# Mutating a nanobody against a Chitinophaga RNA recognition motif protein

The starting design was a 119-residue nanobody (VHH) with no convincingly predicted position on its target, an RNA recognition motif-containing protein from Chitinophaga, or possibly one domain of it. All structures and binding outcomes here came from a prediction model, and none was measured.

Target sequence: MKIYVGNLHDKASEKELYNLFATFGMVLLIEIFTSGNGKSSGYGYVYMKDSNDGKSAITKLNNLNFMNQFLNIYEIE

Starting nanobody: QVQLVESGGGLVQAGGSLRLSCTASGRTDGIDQYAWFRQAPGKEREFLATVEIETDDPYYMDSVKGRFTISRDKGKNTVYLQMDSLKPEDTAVYYCTAVNYSDDYRIYWGQGTQVTVSS

In silico complex, binder last:
Amino acid sequence: MKIYVGNLHDKASEKELYNLFATFGMVLLIEIFTSGNGKSSGYGYVYMKDSNDGKSAITKLNNLNFMNQFLNIYEIE
Amino acid sequence: QVQLVESGGGLVQAGGSLRLSCTASGRTDGIDQYAWFRQAPGKEREFLATVEIETDDPYYMDSVKGRFTISRDKGKNTVYLQMDSLKPEDTAVYYCTAVNYSDDYRIYWGQGTQVTVSS
Repeated sequence: MKIYVGNLHDKASEKELYNLFATFGMVLLIEIFTSGNGKSSGYGYVYMKDSNDGKSAITKLNNLNFMNQFLNIYEIE
Repeated sequence: QVQLVESGGGLVQAGGSLRLSCTASGRTDGIDQYAWFRQAPGKEREFLATVEIETDDPYYMDSVKGRFTISRDKGKNTVYLQMDSLKPEDTAVYYCTAVNYSDDYRIYWGQGTQVTVSS
């Protein structure tokens, strides 16, 4: 299951994103992208092995205040 | 530091098969997972498949499930992507990756190998 994570703080790391999602199930891979200037909100993808775990993570983590920014999280088909 | 070198790319006719190899060198003891990505011209990079080293457990994205097989040689720090029933849409640069959980889940990337599928 591929999950979009938007409105990431520019200092958010793969480890921090892993820690958020790993409590819901097995995380296969994480990608983080910045805008290239380091000052804009970034985004990332989280790939989870089980779709039900991914849906639970989206439900619980969407709109979470993370590093003073509210996460925008949804499934990518 | 981990270095990854892909090989086995080339030109192949539609319906054909190709086997990519990726050999890891350097600090390979910390690698926990290998993966394959591809990027076609003008498209976002696409995750294809992964294999966990401890369990040898593979995972495939639906776009390649049943056509591609990830495997590895436990003794050689080498991961493979067997690609069968190739289509022109599979034309891309293919990248090998490795993940080290103890190095903050950093992803190491190879330089990529070109696969071209002609009709």

Residues are numbered sequentially along each chain rather than by an antibody scheme. Each mutant was made from the current lead, initially the starting design, and compared with it.

## CDR2 and the start of CDR3

The first mutant combined Thr50 to Ile and Tyr59 to Pro in CDR2 with Val99 to Met in CDR3. According to the prediction, it bound worse than the starting design. Neither design had a reliable placement, so contacts could not explain the difference. Proline restricts the backbone and removes a hydrogen-bond donor, but with three mutations at once, none could be singled out.

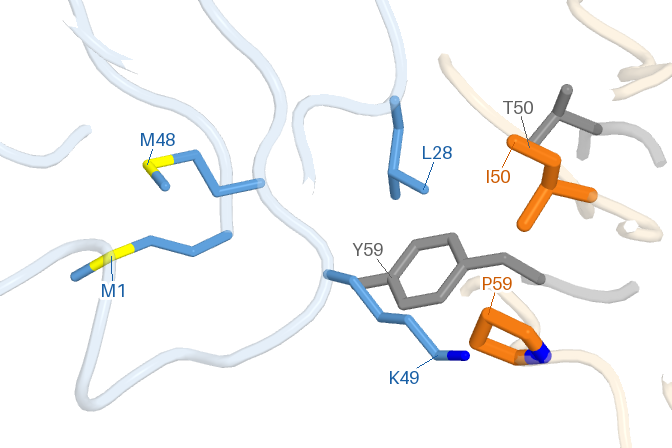
Tyr59 to Pro and Thr50 to Ile with target Met1, Leu28, Met48 and Lys49; in the close-ups, old side chains are gray, new ones orange and target residues blue. Each close-up shows one of several predicted models, with close polar atoms joined by dashes; the text counts only contacts that most of the models share.

For Tyr59 to Leu alone, the computed change in binding was a decrease. Leucine kept the position hydrophobic but gave up the aromatic ring and hydroxyl. The placement stayed uncertain, so no particular lost contact could be blamed.

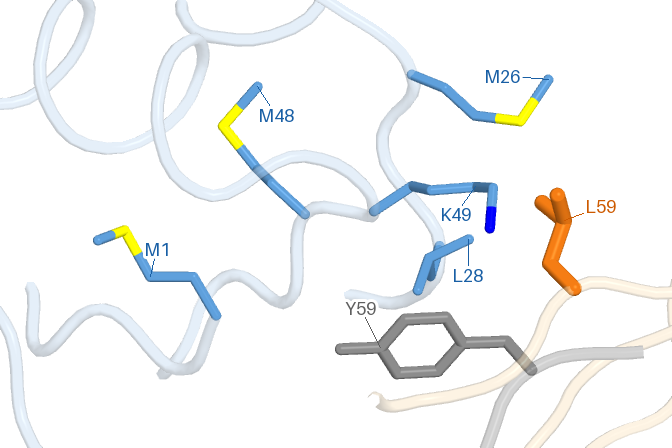
Tyr59 to Leu with target Met1, Met26, Leu28, Met48 and Lys49.

Introduced into the same binder, Tyr59 to Val was a predicted setback, again without a dependable pose. All three replacements of Tyr59 had now appeared in poorer mutants, which suggested that its size, ring or hydroxyl was useful. The starting design remained the current lead.

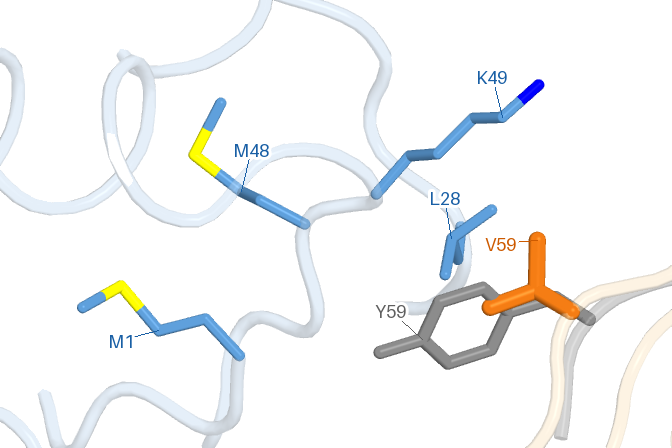
Tyr59 to Val with target Met1, Leu28, Met48 and Lys49.

## Along CDR3

After Ser102 to Thr, modelled binding remained comparable. This conservative mutation kept the hydroxyl and added a methyl group. The nanobody still had no well-defined position on the target, and Ser102 was retained.

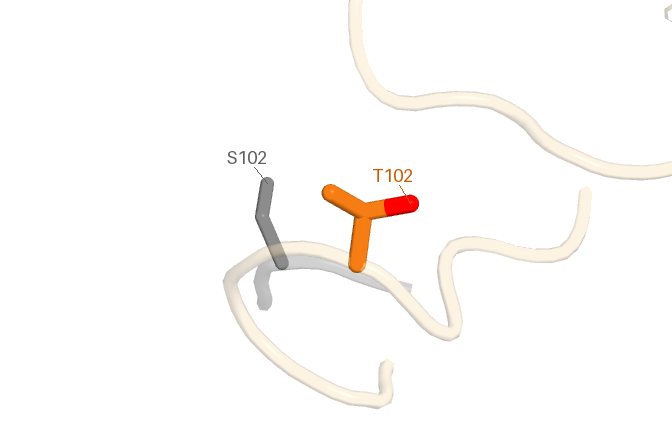
Ser102 to Thr, with no target residue close enough to be drawn.

The Ile107 to Lys mutant was predicted to bind better than the current lead, and took its place. Where the isoleucine design had no settled pose, Lys107 formed a salt bridge with Glu14 on a target helix and a hydrogen bond to the backbone of Ile30 on a target strand. Lysine's long, flexible side chain ends in a charged amino group that can serve both an acid and a backbone carbonyl. Isoleucine can do neither, so these polar contacts plausibly helped fix the nanobody in place.

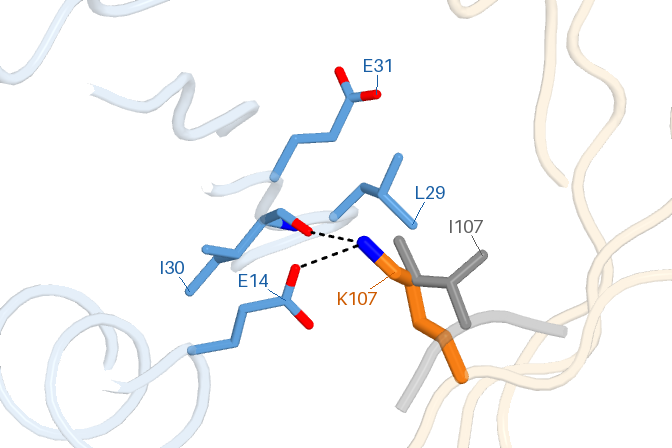
Ile107 to Lys with target Glu14, Leu29, Ile30 and Glu31.

For Val99 to Tyr, the model showed essentially no change in binding. Valine had only grazed target Leu29, whereas tyrosine packed against it and hydrogen-bonded to the backbone of target Leu28. Binder Tyr101 also gained packing on target Leu29 and Ile30, plus a hydrogen bond to the Ile30 backbone.

In exchange, binder Tyr105 lost its own bond to that backbone, binder Gln33 came off target Leu28, and binder Glu44 lost a hydrogen bond to target Tyr43. The large ring seemed to have traded one set of contacts for another, and it was not kept.

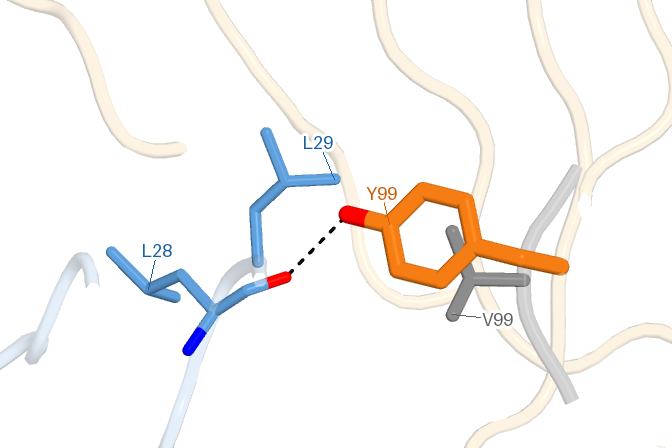
Val99 to Tyr with target Leu28 and Leu29.

## CDR1 and CDR3 around target Leu28

Introduced into CDR1, Gln33 to Ala was a predicted improvement and gave the next lead. Glutamine had packed against target Leu28, while alanine made no lasting contact, so the contacts alone did not explain the gain. One possibility was that a polar amide fitted poorly beside the hydrophobic leucine, and that removing it left room for neighboring side chains.

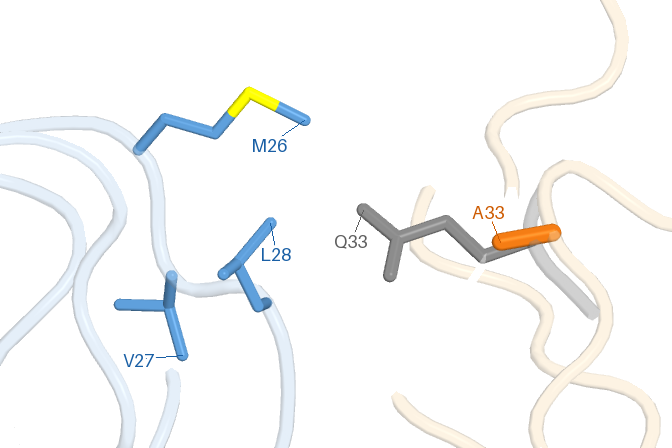
Gln33 to Ala with target Met26, Val27 and Leu28.

Next came three CDR3 mutations together: Val99 to Ile, Tyr101 to Arg and Asp103 to Pro. Computed binding improved greatly, and all three were carried forward. Ile99, one carbon larger than valine, turned a glancing touch on target Leu29 into proper packing. Arg101 preserved the tyrosine's packing on target Tyr18 and Leu28 and its hydrogen bond to the Leu28 backbone, and added another to the Val27 backbone. Arginine suits such a site because its aliphatic stem can pack while its guanidinium donates several hydrogen bonds.

Position 103 had no persistent target contact as either residue, though proline may have stiffened the loop. Elsewhere, binder Tyr105 gained packing on target Leu29, and binder Glu52 lost a salt bridge with target Lys49. None of the three mutations was tested alone, so the credit belonged to the set.

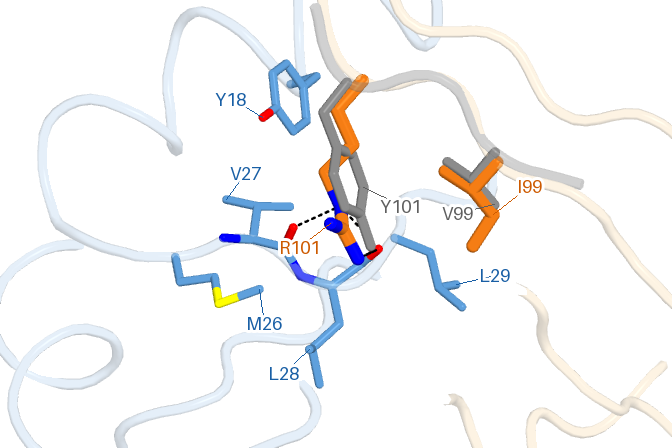
Tyr101 to Arg and Val99 to Ile with target Tyr18, Met26, Val27, Leu28 and Leu29.

## CDR2 near target Met26 and Lys49

According to the prediction, the Asp57 to Glu mutant bound much like the current lead. Both acids formed a salt bridge with Lys49 in a target loop, and the flexible lysine presumably accommodated the extra methylene. Asp57 stayed.

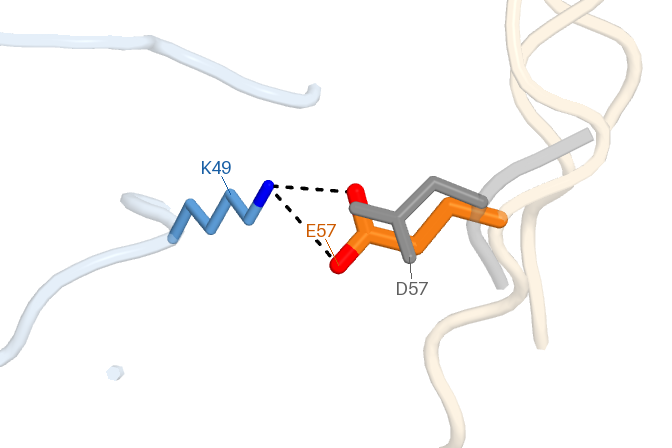
Asp57 to Glu with target Lys49.

For Glu52 to Val, the computed change in binding was a decrease, and the mutation was dropped. Valine packed on target Met26 just as glutamate had, but the surrounding contacts shifted. Binder Asp57 lost its salt bridge to target Lys49, and binder Arg101 lost its packing on target Leu28. Binder Tyr59 swapped a hydrogen bond to the target Met1 backbone for one to Lys49. A hydrophobic residue looks like a natural partner for methionine, but this short, branched one apparently disturbed its neighbors.

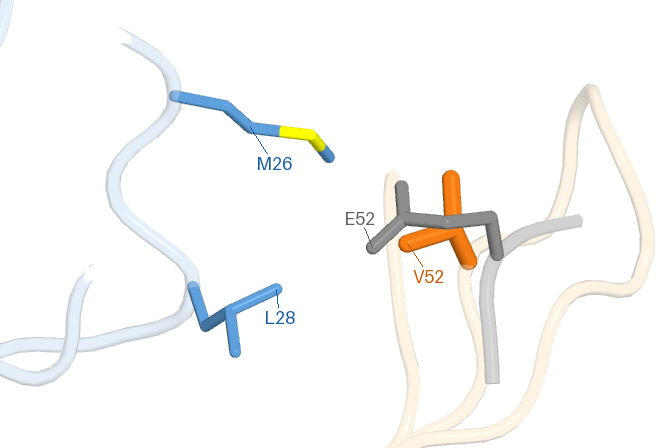
Glu52 to Val with target Met26 and Leu28.

Introduced next door, Ile53 to Leu was a neutral change for predicted binding and was not adopted. Neither isomer held a contact with the target, which probably explained why moving the branch point mattered so little.

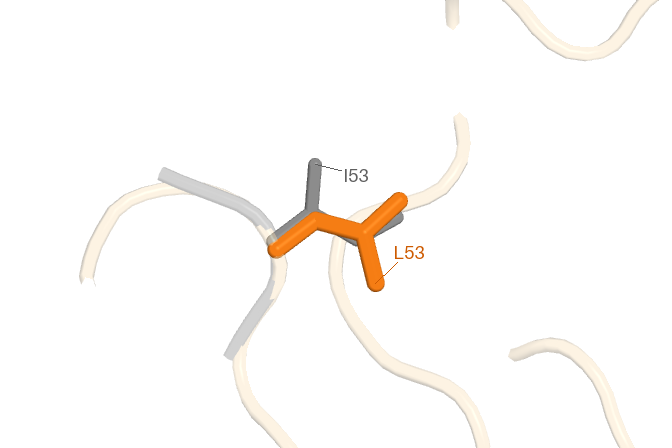
Ile53 to Leu, with no target residue near enough to show.

## Charges across CDR2 and CDR3

After Glu54 to Ala, Asp57 to Glu and Asn100 to Lys together, modelled binding stayed about level. Glu57 maintained the salt bridge to target Lys49, while positions 54 and 100 made no sustained contact before or after. Removing one negative charge and adding a positive one at those positions brought no evident benefit, so the current lead stood.

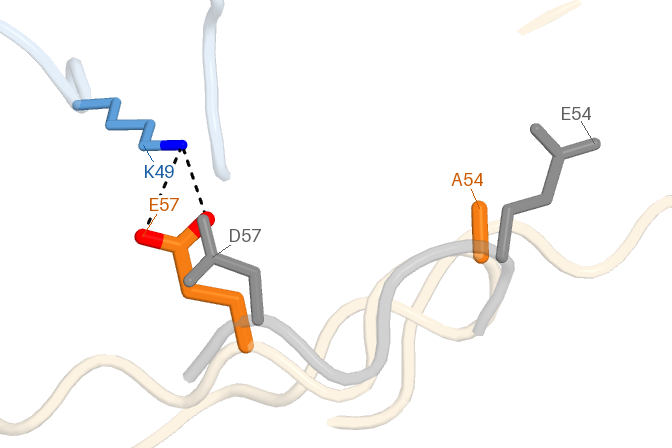
Asp57 to Glu and Glu54 to Ala with target Lys49.

On its own, Glu54 to Ala was predicted to bind about as well as the current lead. Neither side chain engaged the target, so this acid appeared dispensable, though there was no gain to carry forward.

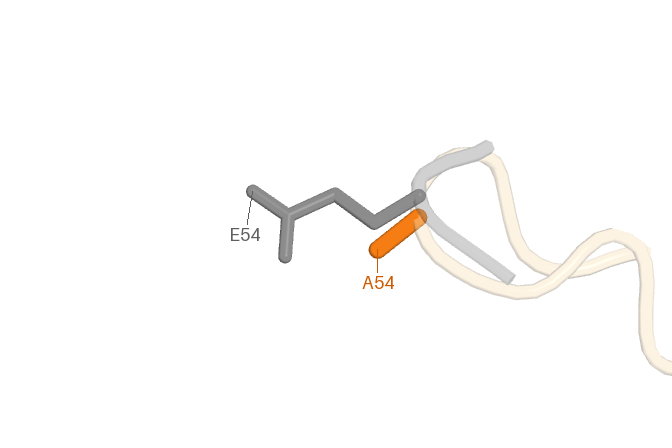
Glu54 to Ala, with no target residue within drawing range.

For the combination of Thr50 to Pro, Asp57 to Leu and Asp104 to Ser, the model showed a large drop in binding. Pro50 lost the threonine's packing on target Leu28. Leu57 only brushed target Lys49, where aspartate had formed a salt bridge. Ser104 still packed against target Lys15 but lacked the charge to pair with it.

The effects spread further: binder Glu44, Arg101 and Tyr105 lost packing on target Tyr45, Leu28 and Leu29 respectively, although binder Lys107 gained some on Leu29. Losing two salt bridges was a plausible cause, but so was backbone distortion from the proline, and this mutant could not separate them. It was discarded.

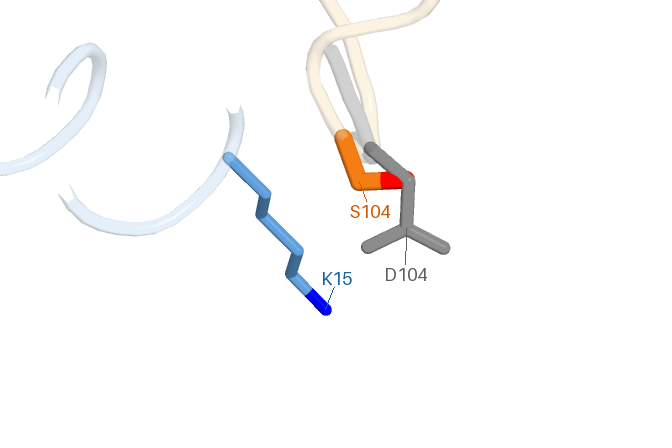
Asp104 to Ser with target Lys15.

Introduced together, Asp57 to Glu, Asn100 to Lys and Ser102 to Arg were neutral for predicted binding and were not kept. Glu57 again paired with target Lys49. Positions 100 and 102 had no stable target contact with either their old or new side chains, so the added positive charges seemed to have found no partner.

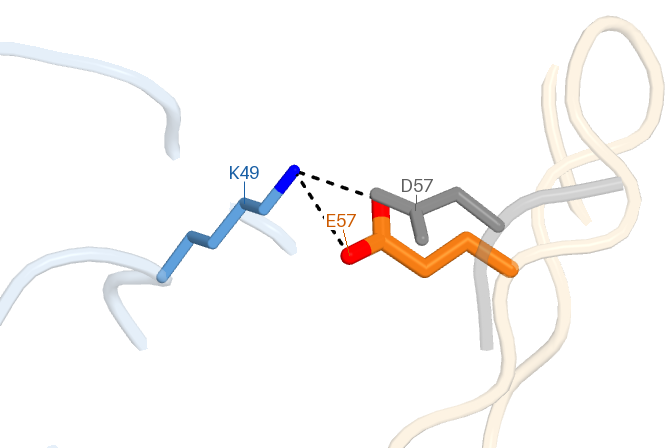
Asp57 to Glu beside target Lys49.

After Asn100 to Lys alone, computed binding remained comparable, and the current lead was unchanged. Neither residue made a regular contact with the target, consistent with both combinations that had included this mutation.

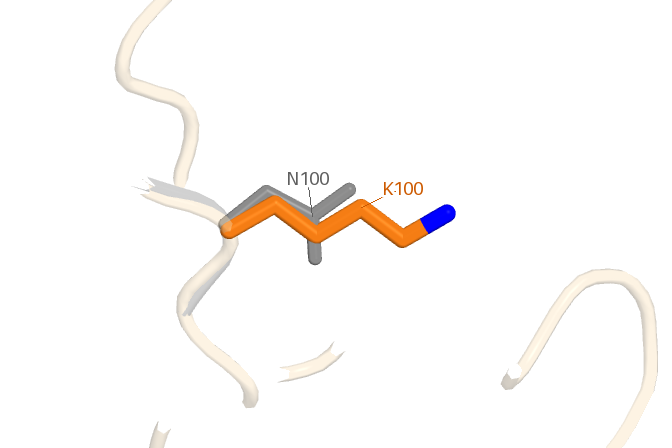
Asn100 to Lys, with no target residue close enough to appear.

## What this target wants from a binder

The best design carried Gln33 to Ala, Val99 to Ile, Tyr101 to Arg, Asp103 to Pro and Ile107 to Lys. It was predicted to bind far better than the start, with a confidently modelled interface.

Final nanobody: QVQLVESGGGLVQAGGSLRLSCTASGRTDGIDAYAWFRQAPGKEREFLATVEIETDDPYYMDSVKGRFTISRDKGKNTVYLQMDSLKPEDTAVYYCTAINRSPDYRKYWGQGTQVTVSS

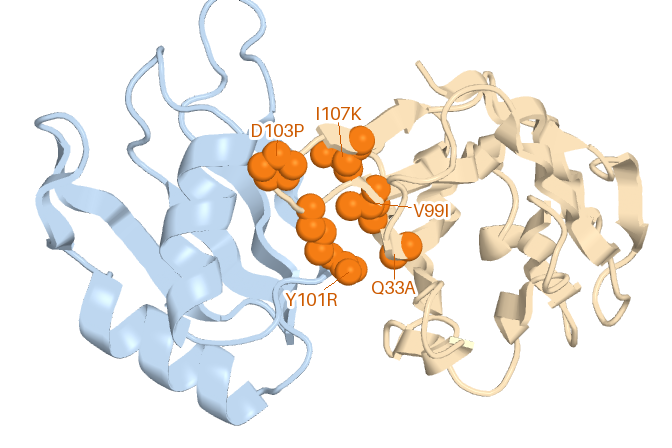
The whole final complex, with the target pale blue, the binder pale orange and side chains that differ from the start as orange spheres.

The predictions favored close packing around target Leu28 and Leu29. Binder Thr50, Tyr59 and Arg101 covered Leu28, while Phe37, Phe47, Ile99 and Tyr105 covered Leu29. A small alanine was preferred to glutamine at binder position 33, and tyrosine at 99 offered no advantage over valine. The target's exposed backbone suited long hydrogen-bond donors: binder Arg101 reached Val27 and Leu28, Tyr105 and Lys107 reached Ile30, and Tyr59 reached Met1.

Around this core, the models favored complementary charges, with lysine at binder position 107 for target Glu14, either acid at 57 for Lys49, and aspartate at 104 for Lys15. The framework contributed too, although it was never mutated: binder Arg45 paired with target Glu31, Glu44 hydrogen-bonded to Tyr43 and Tyr45, and Met61 packed on Lys2 and Tyr47.

The predictions argued against smaller aliphatic residues at binder position 59, valine at 52, and removing the acids at 57 and 104 together with placing proline at 50. The substitutions tried at 53, 54, 100 and 102, which held no target contacts, made little computed difference.